Interviewer: The target is a LytTR family transcriptional regulator from Bacillota, or possibly one domain of it. Its sequence is: MGVNMKIKLIIDKKYEDTQILICAKENTKEVKKIYHTVESAVNAGITAYDGDKVSILSSADIIHIYTQDLKVYAATVNGIYRLHQRLYELEQELDESRFIRVSNSEIVNIKKIKRMDTSLAGTIRMYLDCGREVYVSRRYVTKIKKALGI

The starting design is a 68-residue minibinder: DMAAKAAAITQKVLSEVFGVKEPTVPLKDPPEKTQKFGDVTVKVKRDKDGNVEIKITKGDISLIILVN

Structure prediction before any mutation:
Amino acid sequence: MGVNMKIKLIIDKKYEDTQILICAKENTKEVKKIYHTVESAVNAGITAYDGDKVSILSSADIIHIYTQDLKVYAATVNGIYRLHQRLYELEQELDESRFIRVSNSEIVNIKKIKRMDTSLAGTIRMYLDCGREVYVSRRYVTKIKKALGI
Amino acid sequence: DMAAKAAAITQKVLSEVFGVKEPTVPLKDPPEKTQKFGDVTVKVKRDKDGNVEIKITKGDISLIILVN
């Protein structure tokens, strides 16, 4: 009844010495909420920066990820954040059924594409929910057509 | 990278579970810092080897994040 319980989460296999412990007398609603909040942040969250402030982005809120001036940014429904991972690392971490790399400088959330224009020779123009246009580079067009069934 | 992620996870728990508005867990502060948000306590420790421990305590509940 007053038995201590411990829940151990491994944050990432790459960081084997990093762990999270939740200790409580019993598994209340509040403990369950802590667990789900932590699990979501560990498994689906992307660490992002707004100046000196750090936050965890939900991948569902990300519209696209791009490079600008040798830095990586995520445009989200809540603003633009700096990321410290490189695009190739993010491509490996993100759910490939929802995120697709469209050029050397751009990853797009498929769910955030408002429409596409395939009439252009050698490219695909994507219109995103944030109002921005993104072009699929020539190297990626065949992959994008197969992935999106177009 | 992992220390920043640990701080961000802590901030997310403080805001979403404990209702703290715009919590900040500083990463570049002195080796040890304690913050209180009502009945919630957050303690951050950094050792000489760069390991970070973040402990959130509310009543009988503890959330401990260890980063090496």

Where does it sit?

Designer: Its first helix lies against the target's helical surface and nearby strands, while its fourth strand pairs with a target strand. The structures are predictions, and each mutation's effect is inferred from the modelled interface rather than measured.

Interviewer: What happens with asparagine in place of the binder's Val13 and proline in place of Leu63?

Designer: Helical Val13 grazes target Ile34, Thr37 and Val38, and Leu63, in the pairing strand, rests on that same valine. Computed binding goes down sharply, with no reliable placement of the binder. Proline may disrupt the strand, or asparagine may suit the nonpolar surroundings poorly.

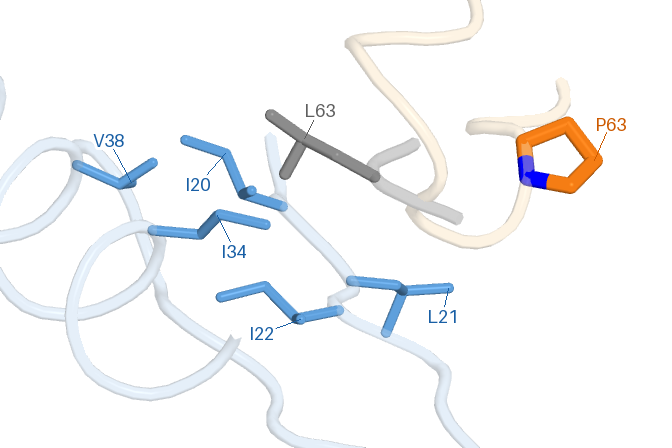
Proline (orange) in place of Leu63 (gray), overlaid on the earlier pose near target Ile20, Ile22 and Val38 (blue). Dashes in these pictures mark polar contacts in a single prediction; only those that persist from model to model count as bonds in the text.

Interviewer: And threonine in place of Met2?

Designer: Met2, at the helix's beginning, touches target Ile11, Tyr15 and Thr18. Predicted affinity holds steady, so methionine stays. Threonine only brushes target Thr18, suggesting that methionine's packing contributes little.

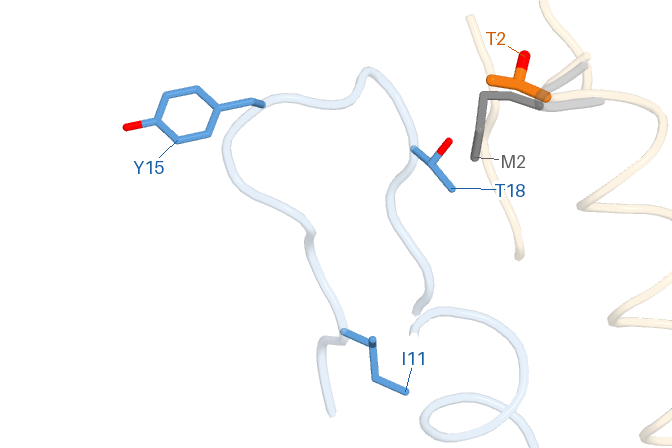
Threonine in place of Met2, near target Ile11, Tyr15 and Thr18.

Interviewer: What about arginine in place of Lys5?

Designer: This helical lysine meets target Ile11 and hydrogen-bonds to the backbone of target Val42. Computed binding hardly moves, and the mutation is left out. Arginine bonds to target Thr47 and the backbone of Ala41 and Val42, so extra hydrogen bonds need not bring a gain.

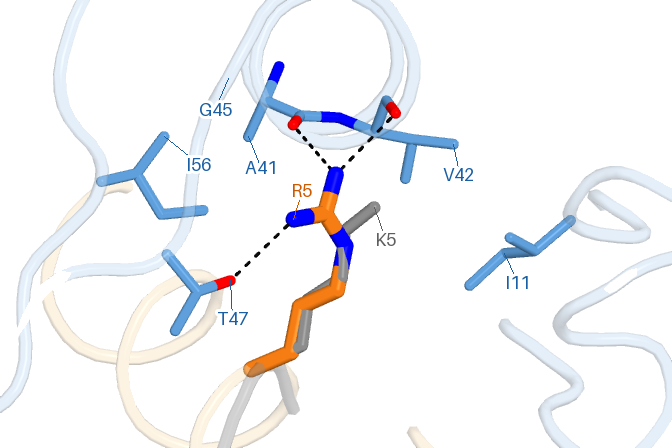
Arginine in place of Lys5, near target Ala41, Val42 and Thr47.

Interviewer: Suppose isoleucine goes in place of both Val17 and Leu66?

Designer: Val17, in the helix, lies against target Lys33 and Ile34, while Leu66 pairs with target Gln19. The variant is predicted to bind about as tightly and is set aside. Ile17 also reaches target Thr37 and Ile66 keeps the pairing, but some neighboring contacts disappear, perhaps offsetting the addition.

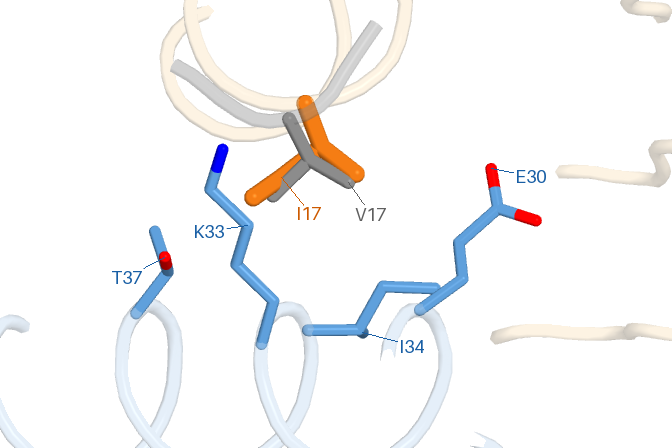
Isoleucine in place of Val17, near target Lys33, Ile34 and Thr37.

Interviewer: How does leucine fare in place of Lys12?

Designer: Lys12 extends from the helix onto target Thr37 and Ala41. Predicted affinity rises, and this becomes the working design. Leucine keeps only the Thr37 contact, so the likely benefit is covering this patch without the cost of partly burying a charge.

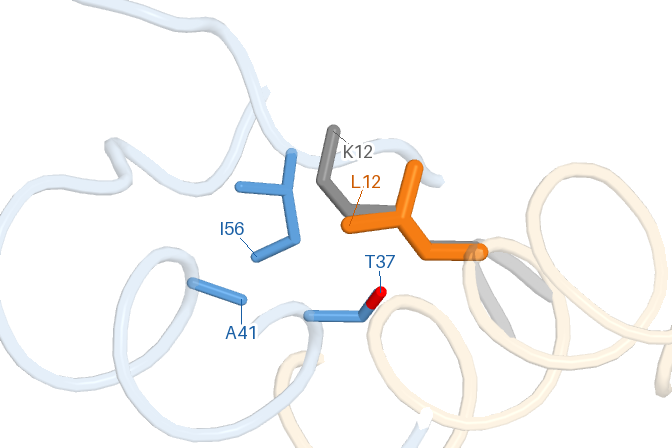
Leucine in place of Lys12, near target Thr37, Ala41 and Ile56.

Interviewer: And serine in place of Leu66?

Designer: Leu66 meets target Gln19 through both backbone and side chain. The mutation is computed to be neutral, and leucine remains. Serine loses the packing but keeps the backbone hydrogen bonding, which seems to matter more.

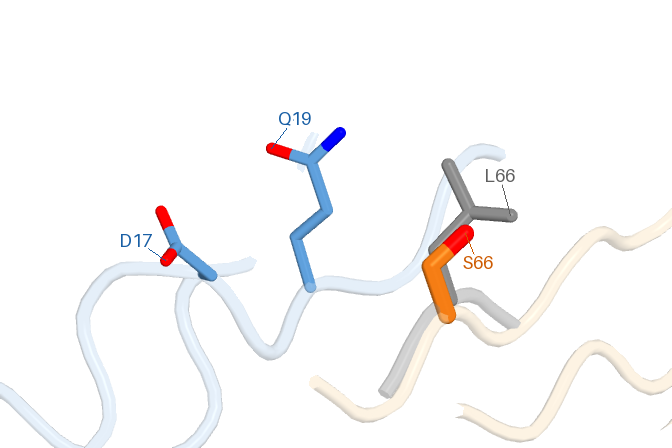
Serine in place of Leu66, near target Asp17 and Gln19.

Interviewer: What of leucine in place of Lys5, with isoleucine in place of Thr24?

Designer: Lys5 leans on target Ile11, while Thr24, in a loop, has no lasting target contact. The pair is expected to reduce affinity. Leu5 touches target Tyr15 and Ile56, Ile24 stays unengaged, and binder Gln11 loses its hydrogen bond to target Val54. Position 5 may prefer a polar tip, though its effect isn't isolated.

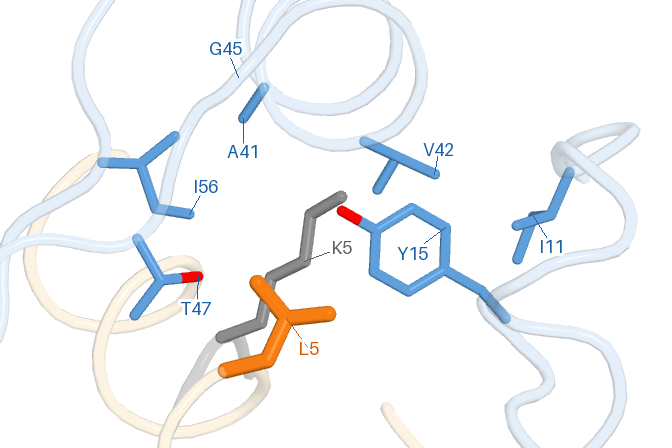
Leucine in place of Lys5, near target Ile11, Tyr15 and Ile56.

Interviewer: What does tyrosine do in place of Leu12?

Designer: Leu12 sits on target Thr37. Computed binding goes down, so leucine stays. Tyrosine reaches target Ala41 as well, but binder Ile9 loses target Val38. The ring may be too bulky for the helix to settle as before.

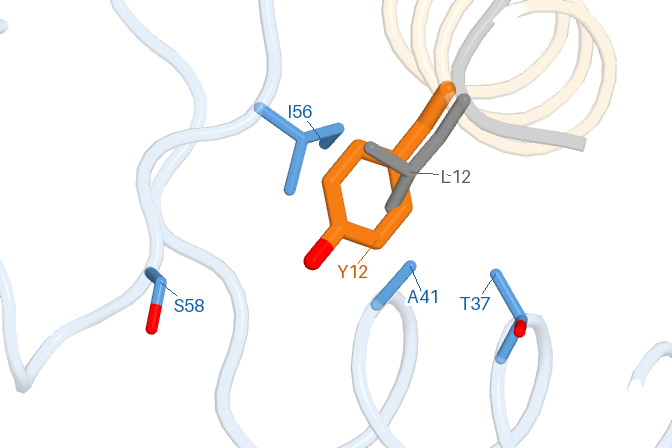
Tyrosine in place of Leu12, near target Thr37 and Ala41.

Interviewer: And arginine in place of Lys5, together with alanine in place of the binder's Ile56?

Designer: Lys5 touches target Ile11, and binder Ile56, in the third strand, makes no consistent target contact. This variant is predicted to bind more tightly, and both mutations join the working design. Arg5 forms a salt bridge with target Asp12, lies against Tyr15, and hydrogen-bonds to Thr47 and the target backbone. Arginine alone was neutral in the starting design, so the gain may depend on Ala56 or Leu12.

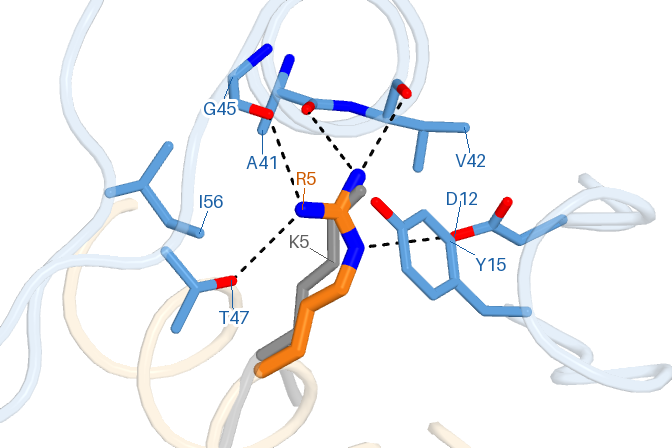
Arginine in place of Lys5, near target Asp12, Tyr15 and Thr47.

Interviewer: How about tyrosine in place of Ile9?

Designer: Ile9, on the helix, nestles against target Val38 and Ile56. Predicted affinity falls. Tyrosine spreads across target Ile20, Ala41, Val42 and Ile56, while binder Arg5 loses hydrogen bonds to the target backbone, which suggests crowding.

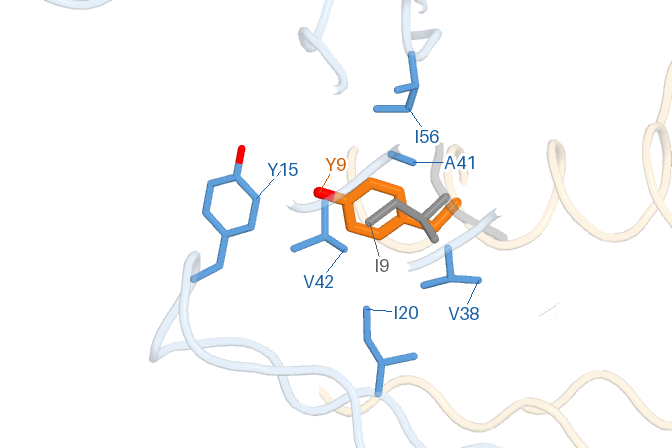
Tyrosine in place of Ile9, near target Ile20, Val38, Val42 and Ile56.

Interviewer: What follows from tyrosine in place of Arg5 and phenylalanine in place of Leu12?

Designer: Arg5 holds its polar network around target Asp12 and Thr47, and Leu12 touches target Thr37 and Ile56. The combination is computed to be unfavorable. Tyr5 meets target Tyr15 and Ile56, and Phe12 adds target Ala41, but this packing probably cannot replace arginine's salt bridge and hydrogen bonds. Either ring could contribute.

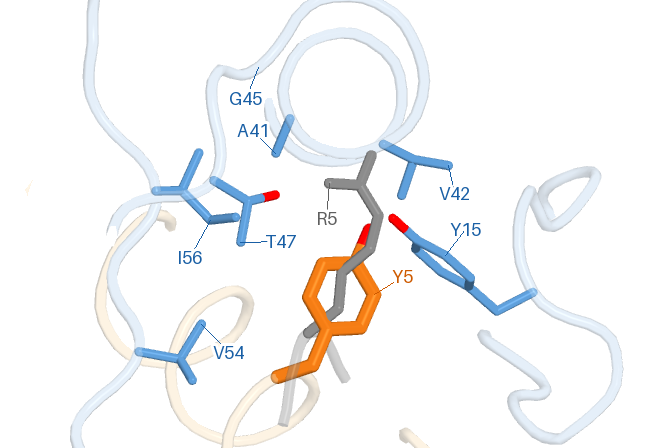
Tyrosine in place of Arg5, near target Tyr15, Thr47 and Ile56.

Interviewer: And tyrosine in place of Leu27, with glutamate in place of Ser62?

Designer: Leu27 is a loop residue with no regular target partner, and Ser62 pairs backbone to backbone with target Cys23. Computed binding goes up, and the working design takes both. Tyr27 hydrogen-bonds to the backbone of target Asp52 and rests on Val54, while Glu62 keeps the pairing. The loop's new grip is a plausible cause, though the mutations aren't separated.

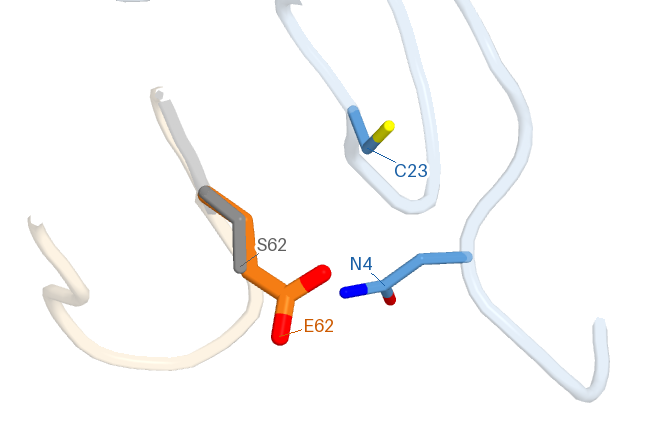
Glutamate in place of Ser62, near target Asn4 and Cys23.

Interviewer: What about methionine in place of Ala4 and tryptophan in place of Arg5?

Designer: Helical Ala4 touches target Tyr49, and Arg5 engages target Asp12, Tyr15, Val42 and Thr47. Predicted affinity falls steeply. Met4 adds target Val54, Trp5 moves onto target Thr18, Ile20 and Val42, and binder Tyr27 and Lys28 lose target Asp52. The pair seems to dislodge the loop as well as erase arginine's network.

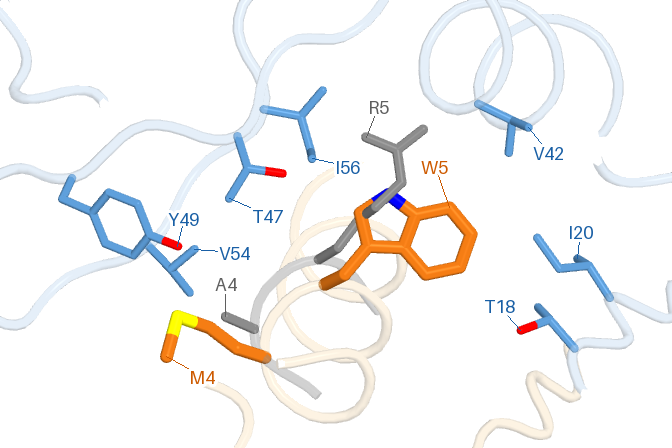
Tryptophan in place of Arg5 and methionine in place of Ala4, near target Ile20, Val42, Tyr49 and Val54.

Interviewer: Suppose arginine goes in place of Ala8, and alanine in place of Glu62?

Designer: Ala8, in the helix, fits against target Val54, Ser55 and Ile56, while Glu62 pairs with target Cys23. The variant is predicted to bind far more weakly. Ala62 keeps the pairing, but Arg8 finds no stable contact, and binder Ala4 and Arg5 lose partners. Most likely, arginine cannot fit in alanine's space.

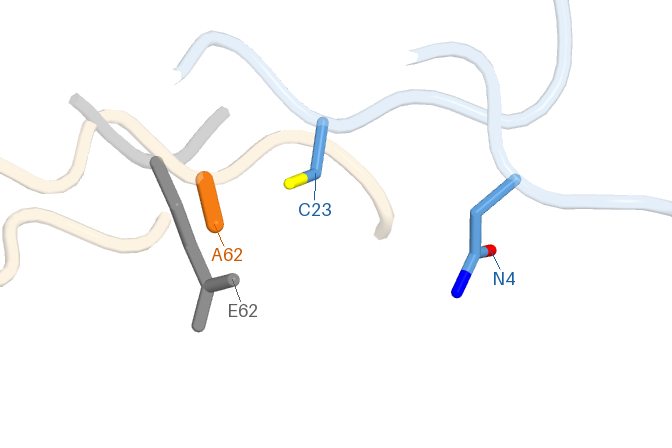
Alanine in place of Glu62, near target Asn4 and Cys23.

Interviewer: And lysine in place of Ile61, with glutamine in place of Leu66?

Designer: In the pairing strand, Ile61 contacts target Glu30 and Val31, and Leu66 meets target Gln19 and Leu21. These mutations are expected to reduce affinity greatly, and no dependable bound arrangement emerges. Since position 66 tolerated serine, I suspect the charge at Ile61's packing site.

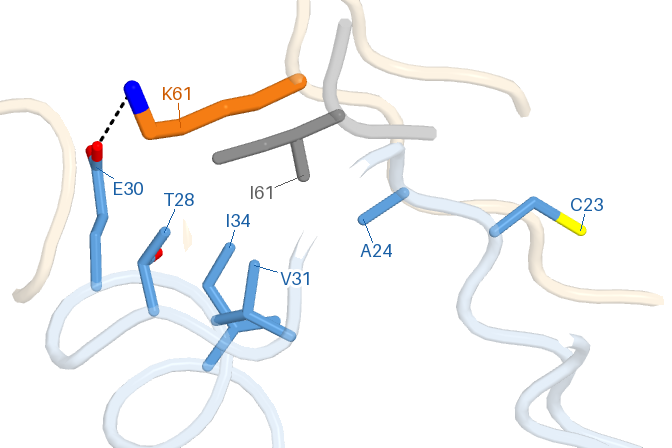
Lysine in place of Ile61, near target Glu30 and Val31.

Interviewer: What does aspartate do in place of Met2?

Designer: In the working design, Met2 has no persistent target contact. Computed binding is essentially unchanged, so methionine stays. Aspartate touches target Tyr15, and binder Arg5 comes near the like charge of target Lys14. These effects may be small or may cancel.

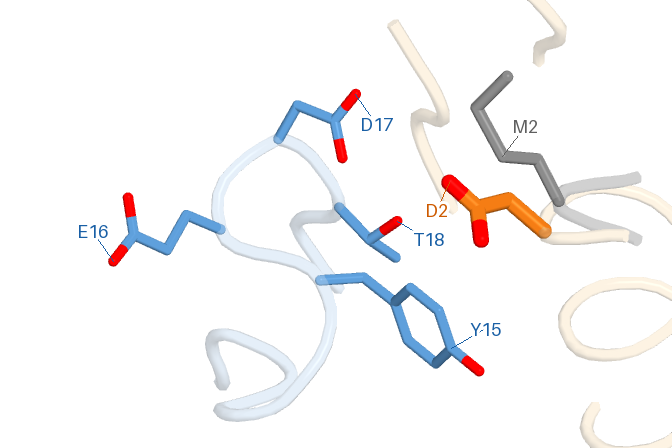
Aspartate in place of Met2, near target Tyr15 and Thr18.

Interviewer: How about glutamate in place of Met2 and lysine in place of Glu62?

Designer: Met2 is unengaged, and Glu62 bonds to target Cys23 through its backbone. Predicted affinity stays level, and neither mutation is kept. Glu2 skims target Tyr15 and Thr18, and Lys62 preserves the pairing, so charge appears to matter little at either position.

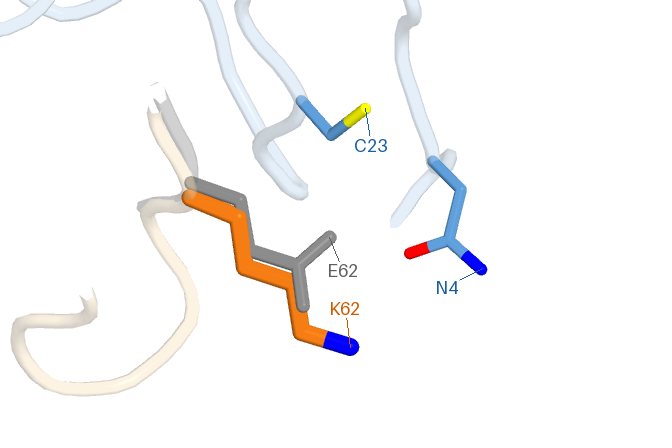
Lysine in place of Glu62, near target Asn4 and Cys23.

Interviewer: And tryptophan in place of Glu62?

Designer: Glu62 offers only that backbone link to target Cys23. Little change in affinity is expected, and glutamate remains. Tryptophan keeps the link and lays its ring on the cysteine, apparently adding little to the pairing.

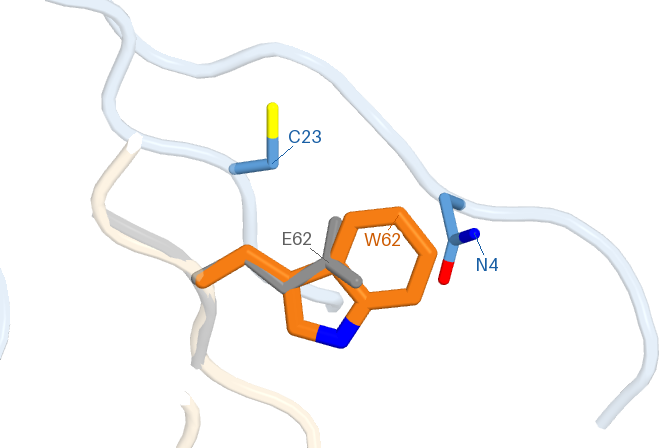
Tryptophan in place of Glu62, near target Asn4 and Cys23.

Interviewer: Which design comes out best overall?

Designer: The one with arginine in place of Lys5, leucine in place of Lys12, tyrosine in place of Leu27, alanine in place of Ile56 and glutamate in place of Ser62. It is predicted to bind far more tightly than the start, with a confidently modelled interface. Its sequence is: DMAARAAAITQLVLSEVFGVKEPTVPYKDPPEKTQKFGDVTVKVKRDKDGNVEIKATKGDIELIILVN

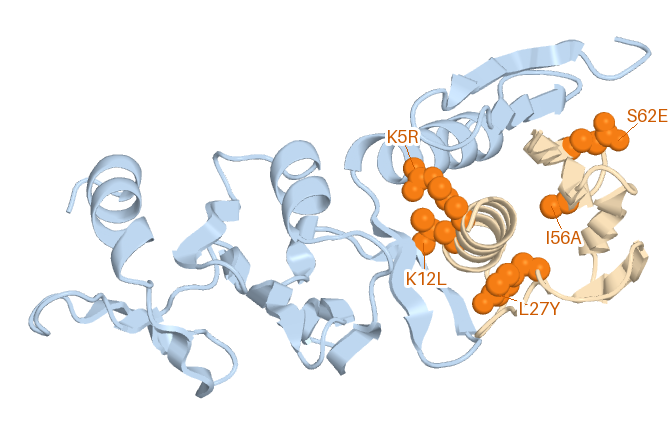
The final complex, with the target pale blue, the binder pale orange and the mutated side chains as orange spheres.

Interviewer: So what does this target want from a binder?

Designer: The predictions favor a closely fitted helix beside a paired strand. On the helix, that means small Ala8 against target Val54 to Ile56, aliphatic side chains at 9 and 12, and, in this background, Arg5 reaching target Asp12 and Thr47. Nonpolar Val13, Val17 and Phe18 cover target Ile34, and Tyr27 appears to anchor the loop at target Asp52 and Val54.

Binder positions 62, 64 and 66 pair with target Cys23, Leu21 and Gln19 through the backbone, with nonpolar Ile61 and Ile65 packing alongside. Positions 2, 62 and 66 tolerate varied side chains. The predictions disfavor tyrosine at 9 or 12. Judging from paired mutations, they also argue against losing Arg5, adding bulk at 4 or 8, and placing a polar residue at 13, a charge at 61 or proline in the strand.